# Substitutions in a minibinder against a Tenacibaculum sigma factor

The target was an RNA polymerase ECF-type sigma factor from Tenacibaculum.

Target sequence: MKNKILHTDEDLVKAYLKGEKRALVFLVKKWHQSFCKIAFSYVNSSFVAKDIAQESWVTIINKLNTLEDANKFKSWAIQIVKRKALDYLRKKQRQTRHVMLYREAEIEEELQESIHEKKDKLSRAIKELTIAHQQVIRLFYVEERSLTEISELLKVSVGTVKSRLFHAREKLKNTIK

Starting minibinder sequence: MSERIKKLMEEARETEDDPDGQFKLLLELLEKEGYDDETIVKALAQFADEEYDLDEVLAALEQ

The predicted pose of the binder on its target:
Amino acid sequence: MKNKILHTDEDLVKAYLKGEKRALVFLVKKWHQSFCKIAFSYVNSSFVAKDIAQESWVTIINKLNTLEDANKFKSWAIQIVKRKALDYLRKKQRQTRHVMLYREAEIEEELQESIHEKKDKLSRAIKELTIAHQQVIRLFYVEERSLTEISELLKVSVGTVKSRLFHAREKLKNTIK
Amino acid sequence: MSERIKKLMEEARETEDDPDGQFKLLLELLEKEGYDDETIVKALAQFADEEYDLDEVLAALEQ
Repeated sequence: MKNKILHTDEDLVKAYLKGEKRALVFLVKKWHQSFCKIAFSYVNSSFVAKDIAQESWVTIINKLNTLEDANKFKSWAIQIVKRKALDYLRKKQRQTRHVMLYREAEIEEELQESIHEKKDKLSRAIKELTIAHQQVIRLFYVEERSLTEISELLKVSVGTVKSRLFHAREKLKNTIK
Repeated sequence: MSERIKKLMEEARETEDDPDGQFKLLLELLEKEGYDDETIVKALAQFADEEYDLDEVLAALEQ
């Protein structure tokens, strides 16, 4: 359930840039869970997703003064999170031929087994979707883009977006059970 | 994350009952200790991670 926003992203960004550090509290409370969701949709570990989101915040505040239009904070910050997730995956691919990542996941699993199991199931189910289905699921559920925005981004009709969301949703439902 | 920051996070949780108050207090404690903005925002994000549950995200995909 989403609460009505009391401060816009524009207001919070401008306040932070003027030195009002309390704006960081509002930005983190508003966006951190979404950044974790986005990172999680790329990686197969809640531990790694949280780390990526935390590191993204550092990059976000260090580059915030380069954001020309404060109204674009959401889309701009999401690109930072996606880039860090993709960078992690590239580094993992170079390293994992001979490196075990399961040790860290096993330790996290022992401490948060129930939550970890649900997140792992979702991550695996998303990866089993076609590329086209993964795109619409990420754009609609994780990035919270409208059907019209997705249609424009993917250069397909809104009807096609709806159809892809329907089939992706049904596959996820049947896979997760 | 330093052991000192972890203790400040515990102090915020033990001192304030209200979640918004906890975040505000944590910021004040970190500023008083002289930490830079990079450390502050990372601590706030980690604090949020320990307070949030992603079960609601998983439930949103149910029909």

Binding was never measured, and all structures and outcomes described here are computational predictions.

## 1. E31R and A45I

With E31R and A45I, predicted binding went down sharply from the starting design, and the mutant could not be placed reliably. Binder E31 had touched target K21, while binder A45 had fitted against target H32, Q54 and W57. A branched isoleucine may have crowded that site, and arginine may have repelled the lysine, but neither effect was isolated.

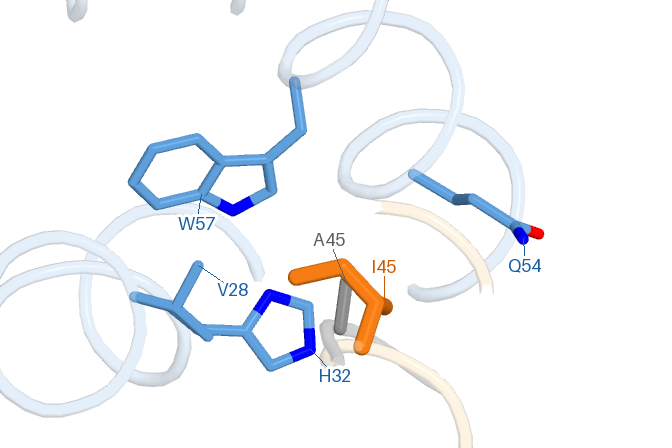
A45I beside target V28, H32, Q54 and W57, with the old side chain gray, the new one orange and target residues blue. Here and below, any dashes link polar atoms that lie close in one sampled model; the text goes by what most predictions agree on, which may be fewer bonds.

## 2. E38V and L44V

E38V and L44V appeared to impair modelled binding. Binder V38 kept contact with target V58 but could not replace the glutamate's hydrogen bond to target N62. The shorter binder V44 still met target V25 and V28 but no longer L24. Binder V41 and A45 also lost contacts, suggesting a general loosening along helix 3.

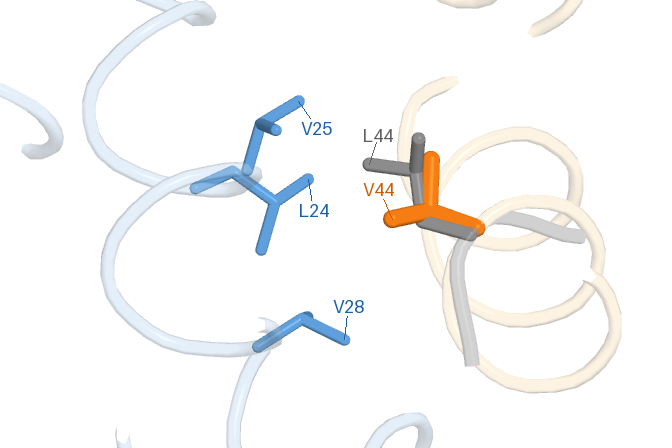
L44V with target L24, V25 and V28.

## 3. E31D and Q63L

The E31D/Q63L mutant was expected to bind about as well as the starting design. Binder D31 formed a salt bridge with target K21 in place of simple packing, and the previously free binder terminus reached target L172 through L63. Binder V41 lost contact with target V58. Neither substitution was kept.

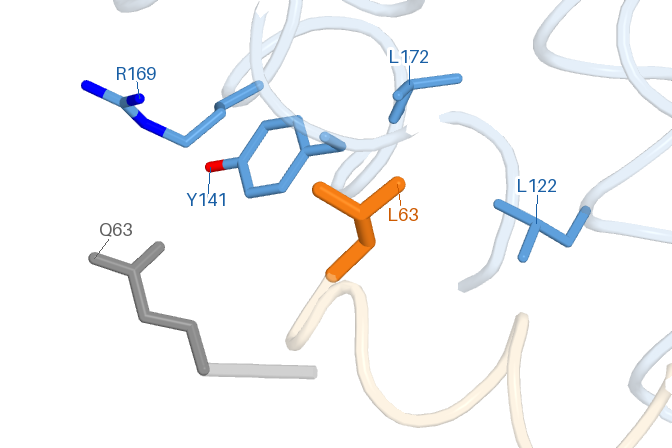
Q63L with target L122, Y141, R169 and L172, the old binder overlaid on the new pose.

## 4. D37Q and D49H

Computation for D37Q with D49H gave much weaker binding. Binder Q37 kept the hydrogen bond to target Y16 but, being uncharged, lost the salt bridge to target K21. Binder H49 still hydrogen-bonded to target H32 but no longer to Q54, and the binder shifted. Removing a carboxylate beside target K50 may have contributed, although the substitutions were not separated.

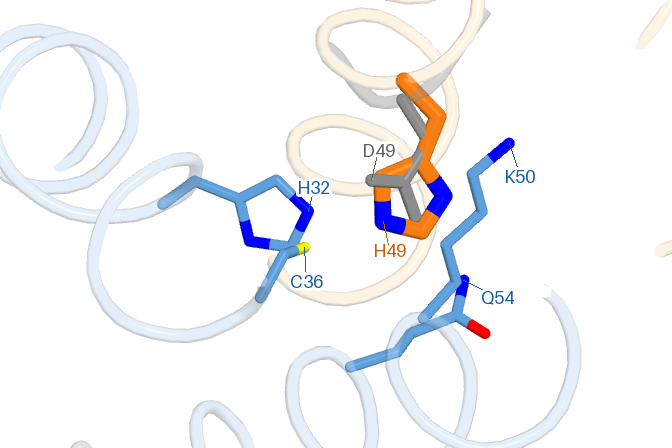
D49H with target H32, C36, K50 and Q54.

## 5. Q46L and Y52F

Applied to this binder, Q46L and Y52F were predicted to be neutral for binding. Binder position 46 only grazed target Q54 with either side chain. Binder Y52 had brushed target K29, whereas F52 lay against target Y141, R169, L172 and K173. These new contacts brought no evident benefit, and the starting design was retained.

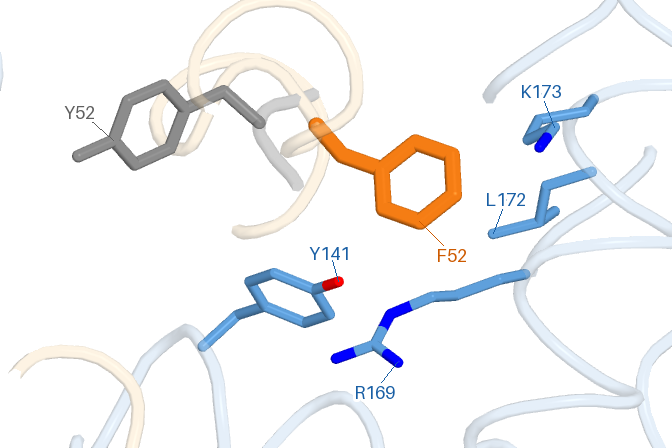
Y52F with target Y141, R169, L172 and K173, the binders superimposed.

## 6. E38N, K42F, L44W and L58Q

E38N, K42F, L44W and L58Q amounted to a large downgrade in predicted binding, leaving no dependable model of the complex. Previously, binder E38 and K42 had flanked target V58, binder L58 had touched target K119, and binder L44 had rested on target L24, V25 and V28. Tryptophan may have been too bulky for that patch, but the other changes could also have been responsible.

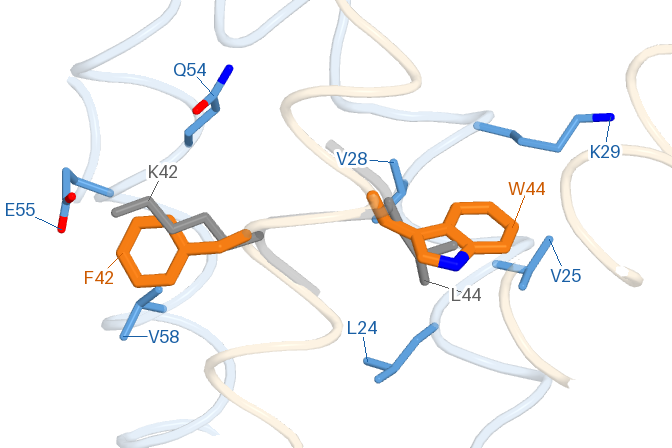
L44W and K42F overlaid on the earlier pose, with target L24, V25, V28, K29, Q54, E55 and V58.

## 7. V41Q and L44M

With V41Q and L44M, computed binding fell steeply, and the binder's position became uncertain. Binder V41 had sat among target L24, W57, V58 and I61, next to the patch covered by binder L44. Burying a polar amide in such hydrophobic surroundings was a plausible cost, although methionine may have added to it.

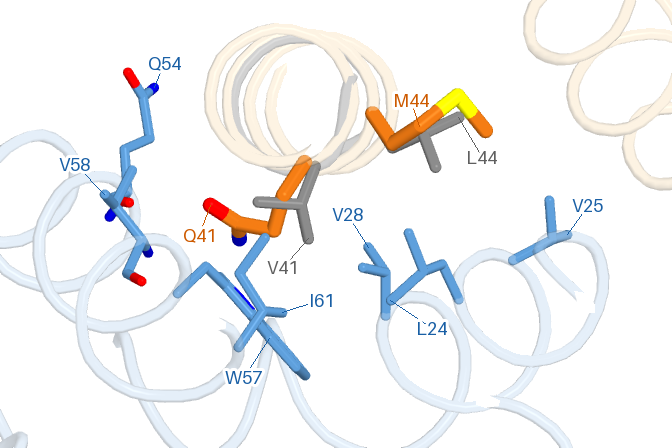
V41Q and L44M overlaid on the earlier pose, with target L24, V25, V28, Q54, W57, V58 and I61.

## 8. A48H and D49E

A48H and D49E appeared to improve predicted binding. Binder H48 touched target H32 as alanine had, and binder E49 preserved the hydrogen bonds to target H32 and Q54 and the contact with K50. The binder shifted, and its A45 lost contacts. The longer side chains may have reached the same partners from a better position, though the contacts alone did not explain the gain. Both substitutions were carried forward.

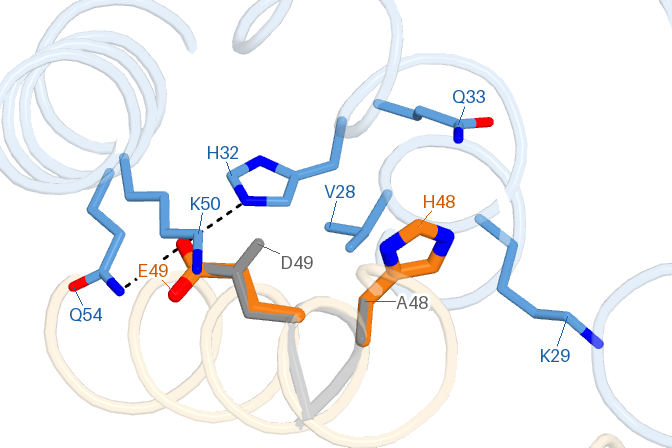
D49E and A48H with target V28, K29, H32, Q33, K50 and Q54, the binders superimposed.

## 9. F23L and E49K

The F23L/E49K mutant was expected to bind far less avidly than the best design so far. Binder L23 retained target V25 but lost K29, and the pose changed. Binder K49 made no lasting contact, giving up the hydrogen bonds to target H32 and Q54. Placing a positive charge near target K50 probably contributed to the decline.

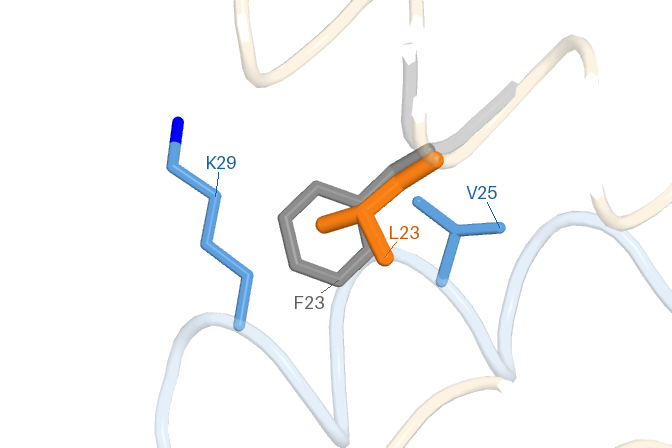
F23L with target V25 and K29, the binders superimposed.

## 10. L27F and E51I

Computation for L27F with E51I gave tighter binding. Binder F27 met the same target residues as leucine, K21, R22 and V25, and its ring perhaps covered their aliphatic surfaces more fully. Binder I51 made no persistent contact, abandoning a backbone hydrogen bond to target Y141 and a salt bridge to target R169, while binder E28 gained a salt bridge to target R22. Neither substitution could be credited alone, and both were kept.

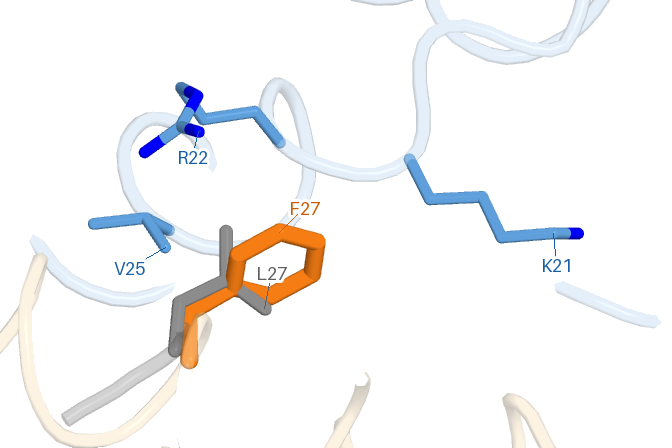
L27F with target K21, R22 and V25.

## 11. M1P, F23M, K24F and D36S

Applied together, M1P, F23M, K24F and D36S were predicted to benefit binding. Binder K24 had only skimmed the like-charged target R22, whereas F24 lay against target V25 and F26. Flexible binder M23 kept target V25 and K29 and added V28 as the pose shifted. Binder positions 1 and 36 had no stable contact before or after, so broader hydrophobic coverage by helix 2 was the likeliest explanation. All four substitutions were carried forward.

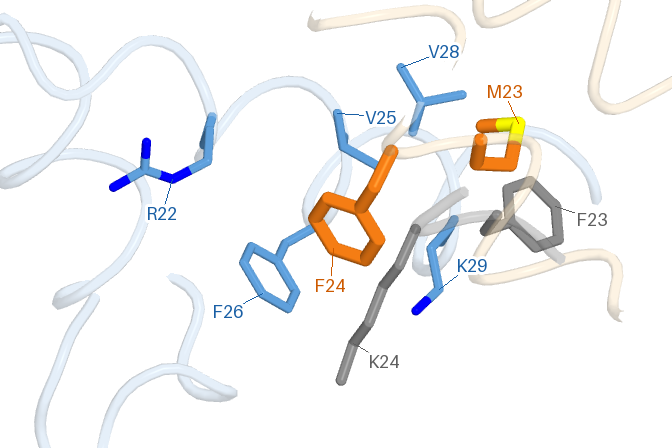
K24F and F23M with target R22, V25, F26, V28 and K29.

## 12. E3A, E28D, E38Q and D55E

E3A, E28D, E38Q and D55E amounted to a neutral change in modelled binding and were not kept. Binder D28 formed a salt bridge with target R22, and binder Q38 hydrogen-bonded to target N62. Binder E55 stayed paired with target K50 and added a hydrogen bond to target S46, while binder position 3 remained unengaged. The added polar bonds may merely have replaced bonds to water.

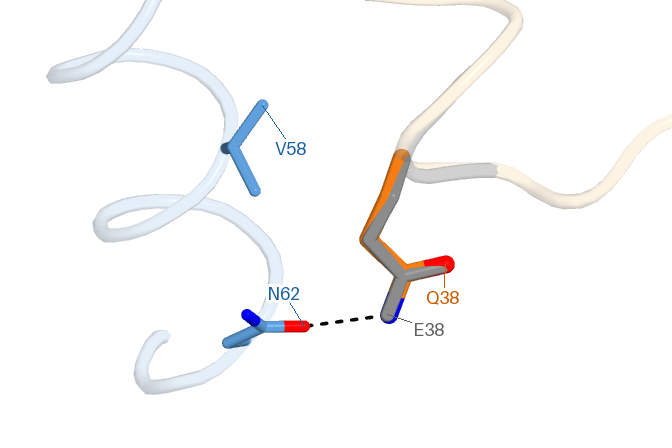
E38Q with target V58 and N62, the binders superimposed.

## 13. E38Q and Y52V

With E38Q and Y52V, predicted binding stayed level. Binder Q38 again hydrogen-bonded to target N62 and also reached I61, while binder V52 came only marginally into contact with target Q33. Binder M23 lost target V28 and K29, possibly offsetting these gains. The best design so far was unchanged.

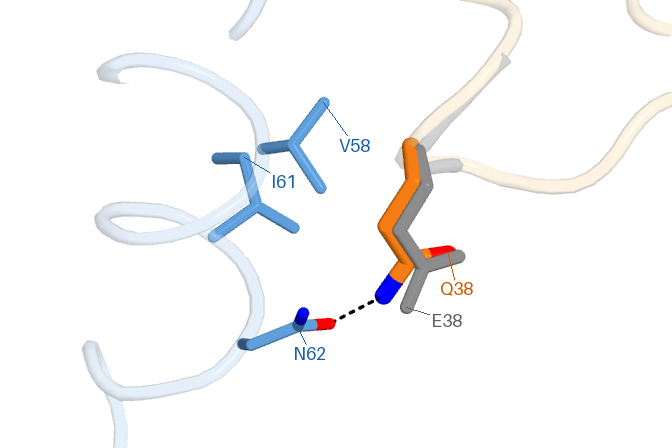
E38Q with target V58, I61 and N62, the binders superimposed.

## 14. V57Q and L58K

V57Q and L58K appeared to have no effect on computed binding and were not kept. Binder V57 had touched target Q33, and binder L58 had covered target C36, K37, F40 and S46. Neither polar replacement held a contact, and binder D55 and L61 also disengaged. The contacts did not explain this tolerance, which suggested that this part of helix 4 contributed little.

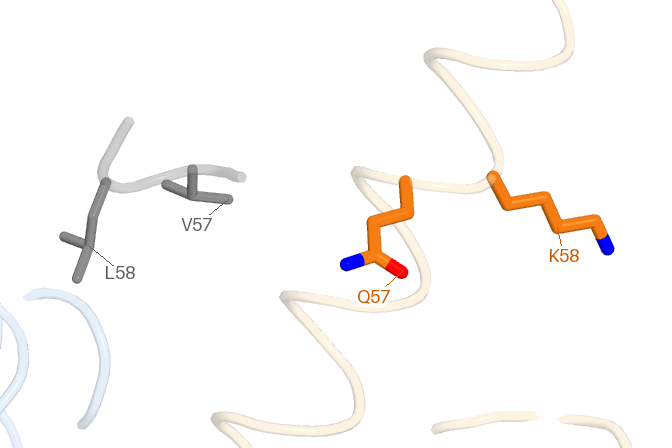
L58K and V57Q on superimposed binders, with no target residue near enough to be drawn.

## 15. K42T, E49K, L58F and L61R

The K42T/E49K/L58F/L61R mutant was expected to bind less avidly than the best design so far. Binder T42 lost the salt bridge to target E55, and binder K49 lay against target K50 without hydrogen bonds to H32 or Q54. Binder F58 still met target F40, but binder R61 did not. Given the earlier tolerance in helix 4, the polar losses in helix 3 seemed the likelier cause.

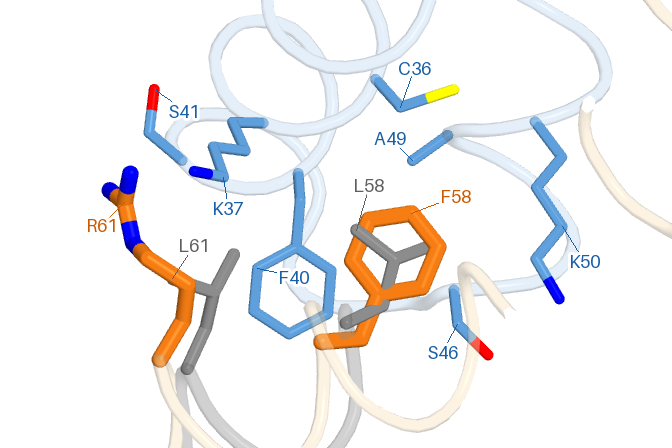
L58F and L61R with target C36, K37, F40, S41, S46, A49 and K50, the binders superimposed.

## 16. F27M, D37E, L44Y and E49D

Computation for F27M, D37E, L44Y and E49D gave far weaker binding. Binder M27 lost target K21 and R22 while gaining L24, which binder Y44 no longer touched. Binder D49 kept its hydrogen bonds but lost packing against target H32, and binder E37 preserved the bonds to target Y16 and K21. A bulky tyrosine, a shorter acid and the missing ring at position 27 could each have worsened the fit.

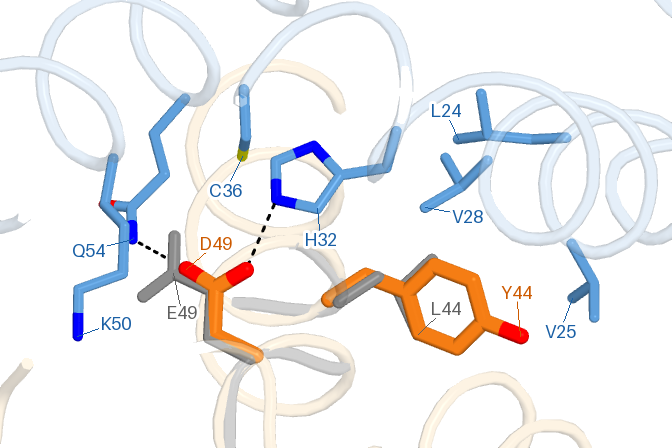
E49D and L44Y with target L24, V25, V28, H32, C36, K50 and Q54, the binders superimposed.

## 17. D37M, L44I, H48Y and L58M

Applied to this binder, D37M, L44I, H48Y and L58M were predicted to be neutral for binding and were not kept. Binder M37 touched target Y16 and K21 without the former polar bonds, binder I44 retained only target V28, and binder M58 lost target K37. Binder Y48 extended beyond target H32 to K29 and Q33. Either the tyrosine compensated or the lost interactions mattered little.

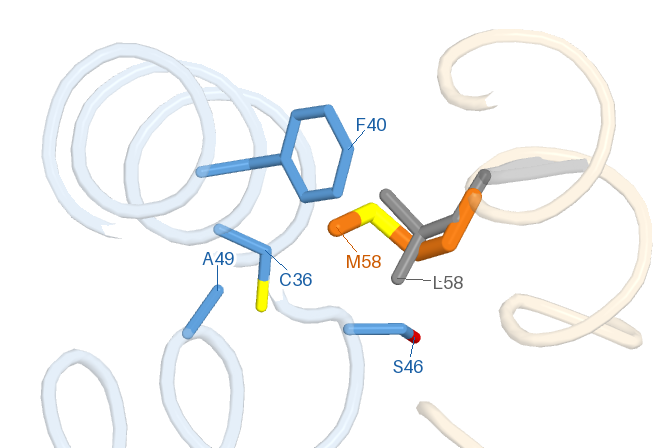
L58M with target C36, F40, S46 and A49, the binders superimposed.

## 18. E38W, V41L, L54W and E62D

E38W, V41L, L54W and E62D amounted to a downgrade in predicted binding. Binder W38 gained a hydrogen bond to target N62, binder L41 added target L24, binder W54 exchanged target K50 for K37, and binder D62 settled against target F40. However, binder M23, H48 and V57 lost target K29, H32 and Q33, respectively. The larger side chains may have gained local contacts at the expense of the overall fit.

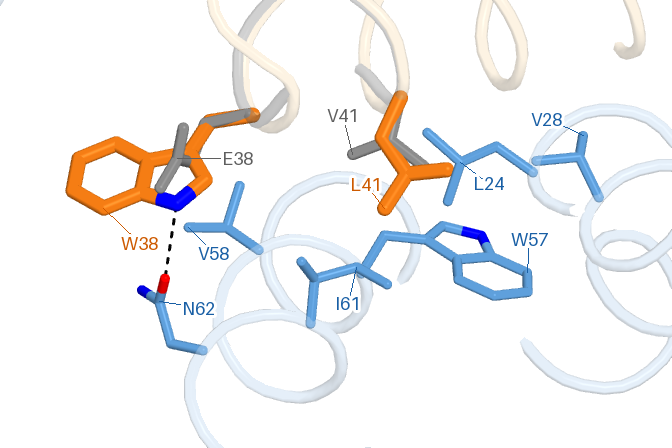
V41L and E38W with target L24, V28, W57, V58, I61 and N62, the binders superimposed.

## Final design and target preferences

Mutant 11 was the best overall and was predicted to bind far better than the starting design. It carried M1P, F23M, K24F, L27F, D36S, A48H, D49E and E51I.

Final sequence: PSERIKKLMEEARETEDDPDGQMFLLFELLEKEGYSDETIVKALAQFHEEIYDLDEVLAALEQ

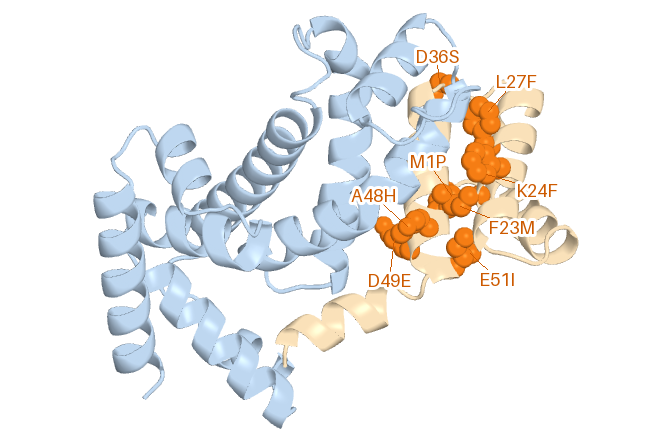
The final complex, with the target pale blue, the binder pale orange and side chains that differ from the start as orange spheres.

The predictions favored a hydrophobic face built from binder helices 2 and 3, although every mutant combined substitutions, so individual preferences remain inferences. On helix 2, they favored methionine at 23 and aromatic rings at 24 and 27 around target V25. On helix 3, they favored compact nonpolar side chains: valine at 41 against target W57 and I61, leucine at 44 against target L24, V25 and V28 (isoleucine was tolerated), and alanine at 45 beside target H32.

Next to this face, the predictions favored histidine or tyrosine at binder position 48, and glutamate at 49 to hydrogen-bond with target H32 and Q54 near K50. Binder K42 usefully complemented the charge of target E55 in the model, whereas binder positions 37, 57 and 58 accepted quite different side chains. The predictions disfavored lysine or histidine at 49, large aromatics at 44, glutamine at 41 and added bulk at 45.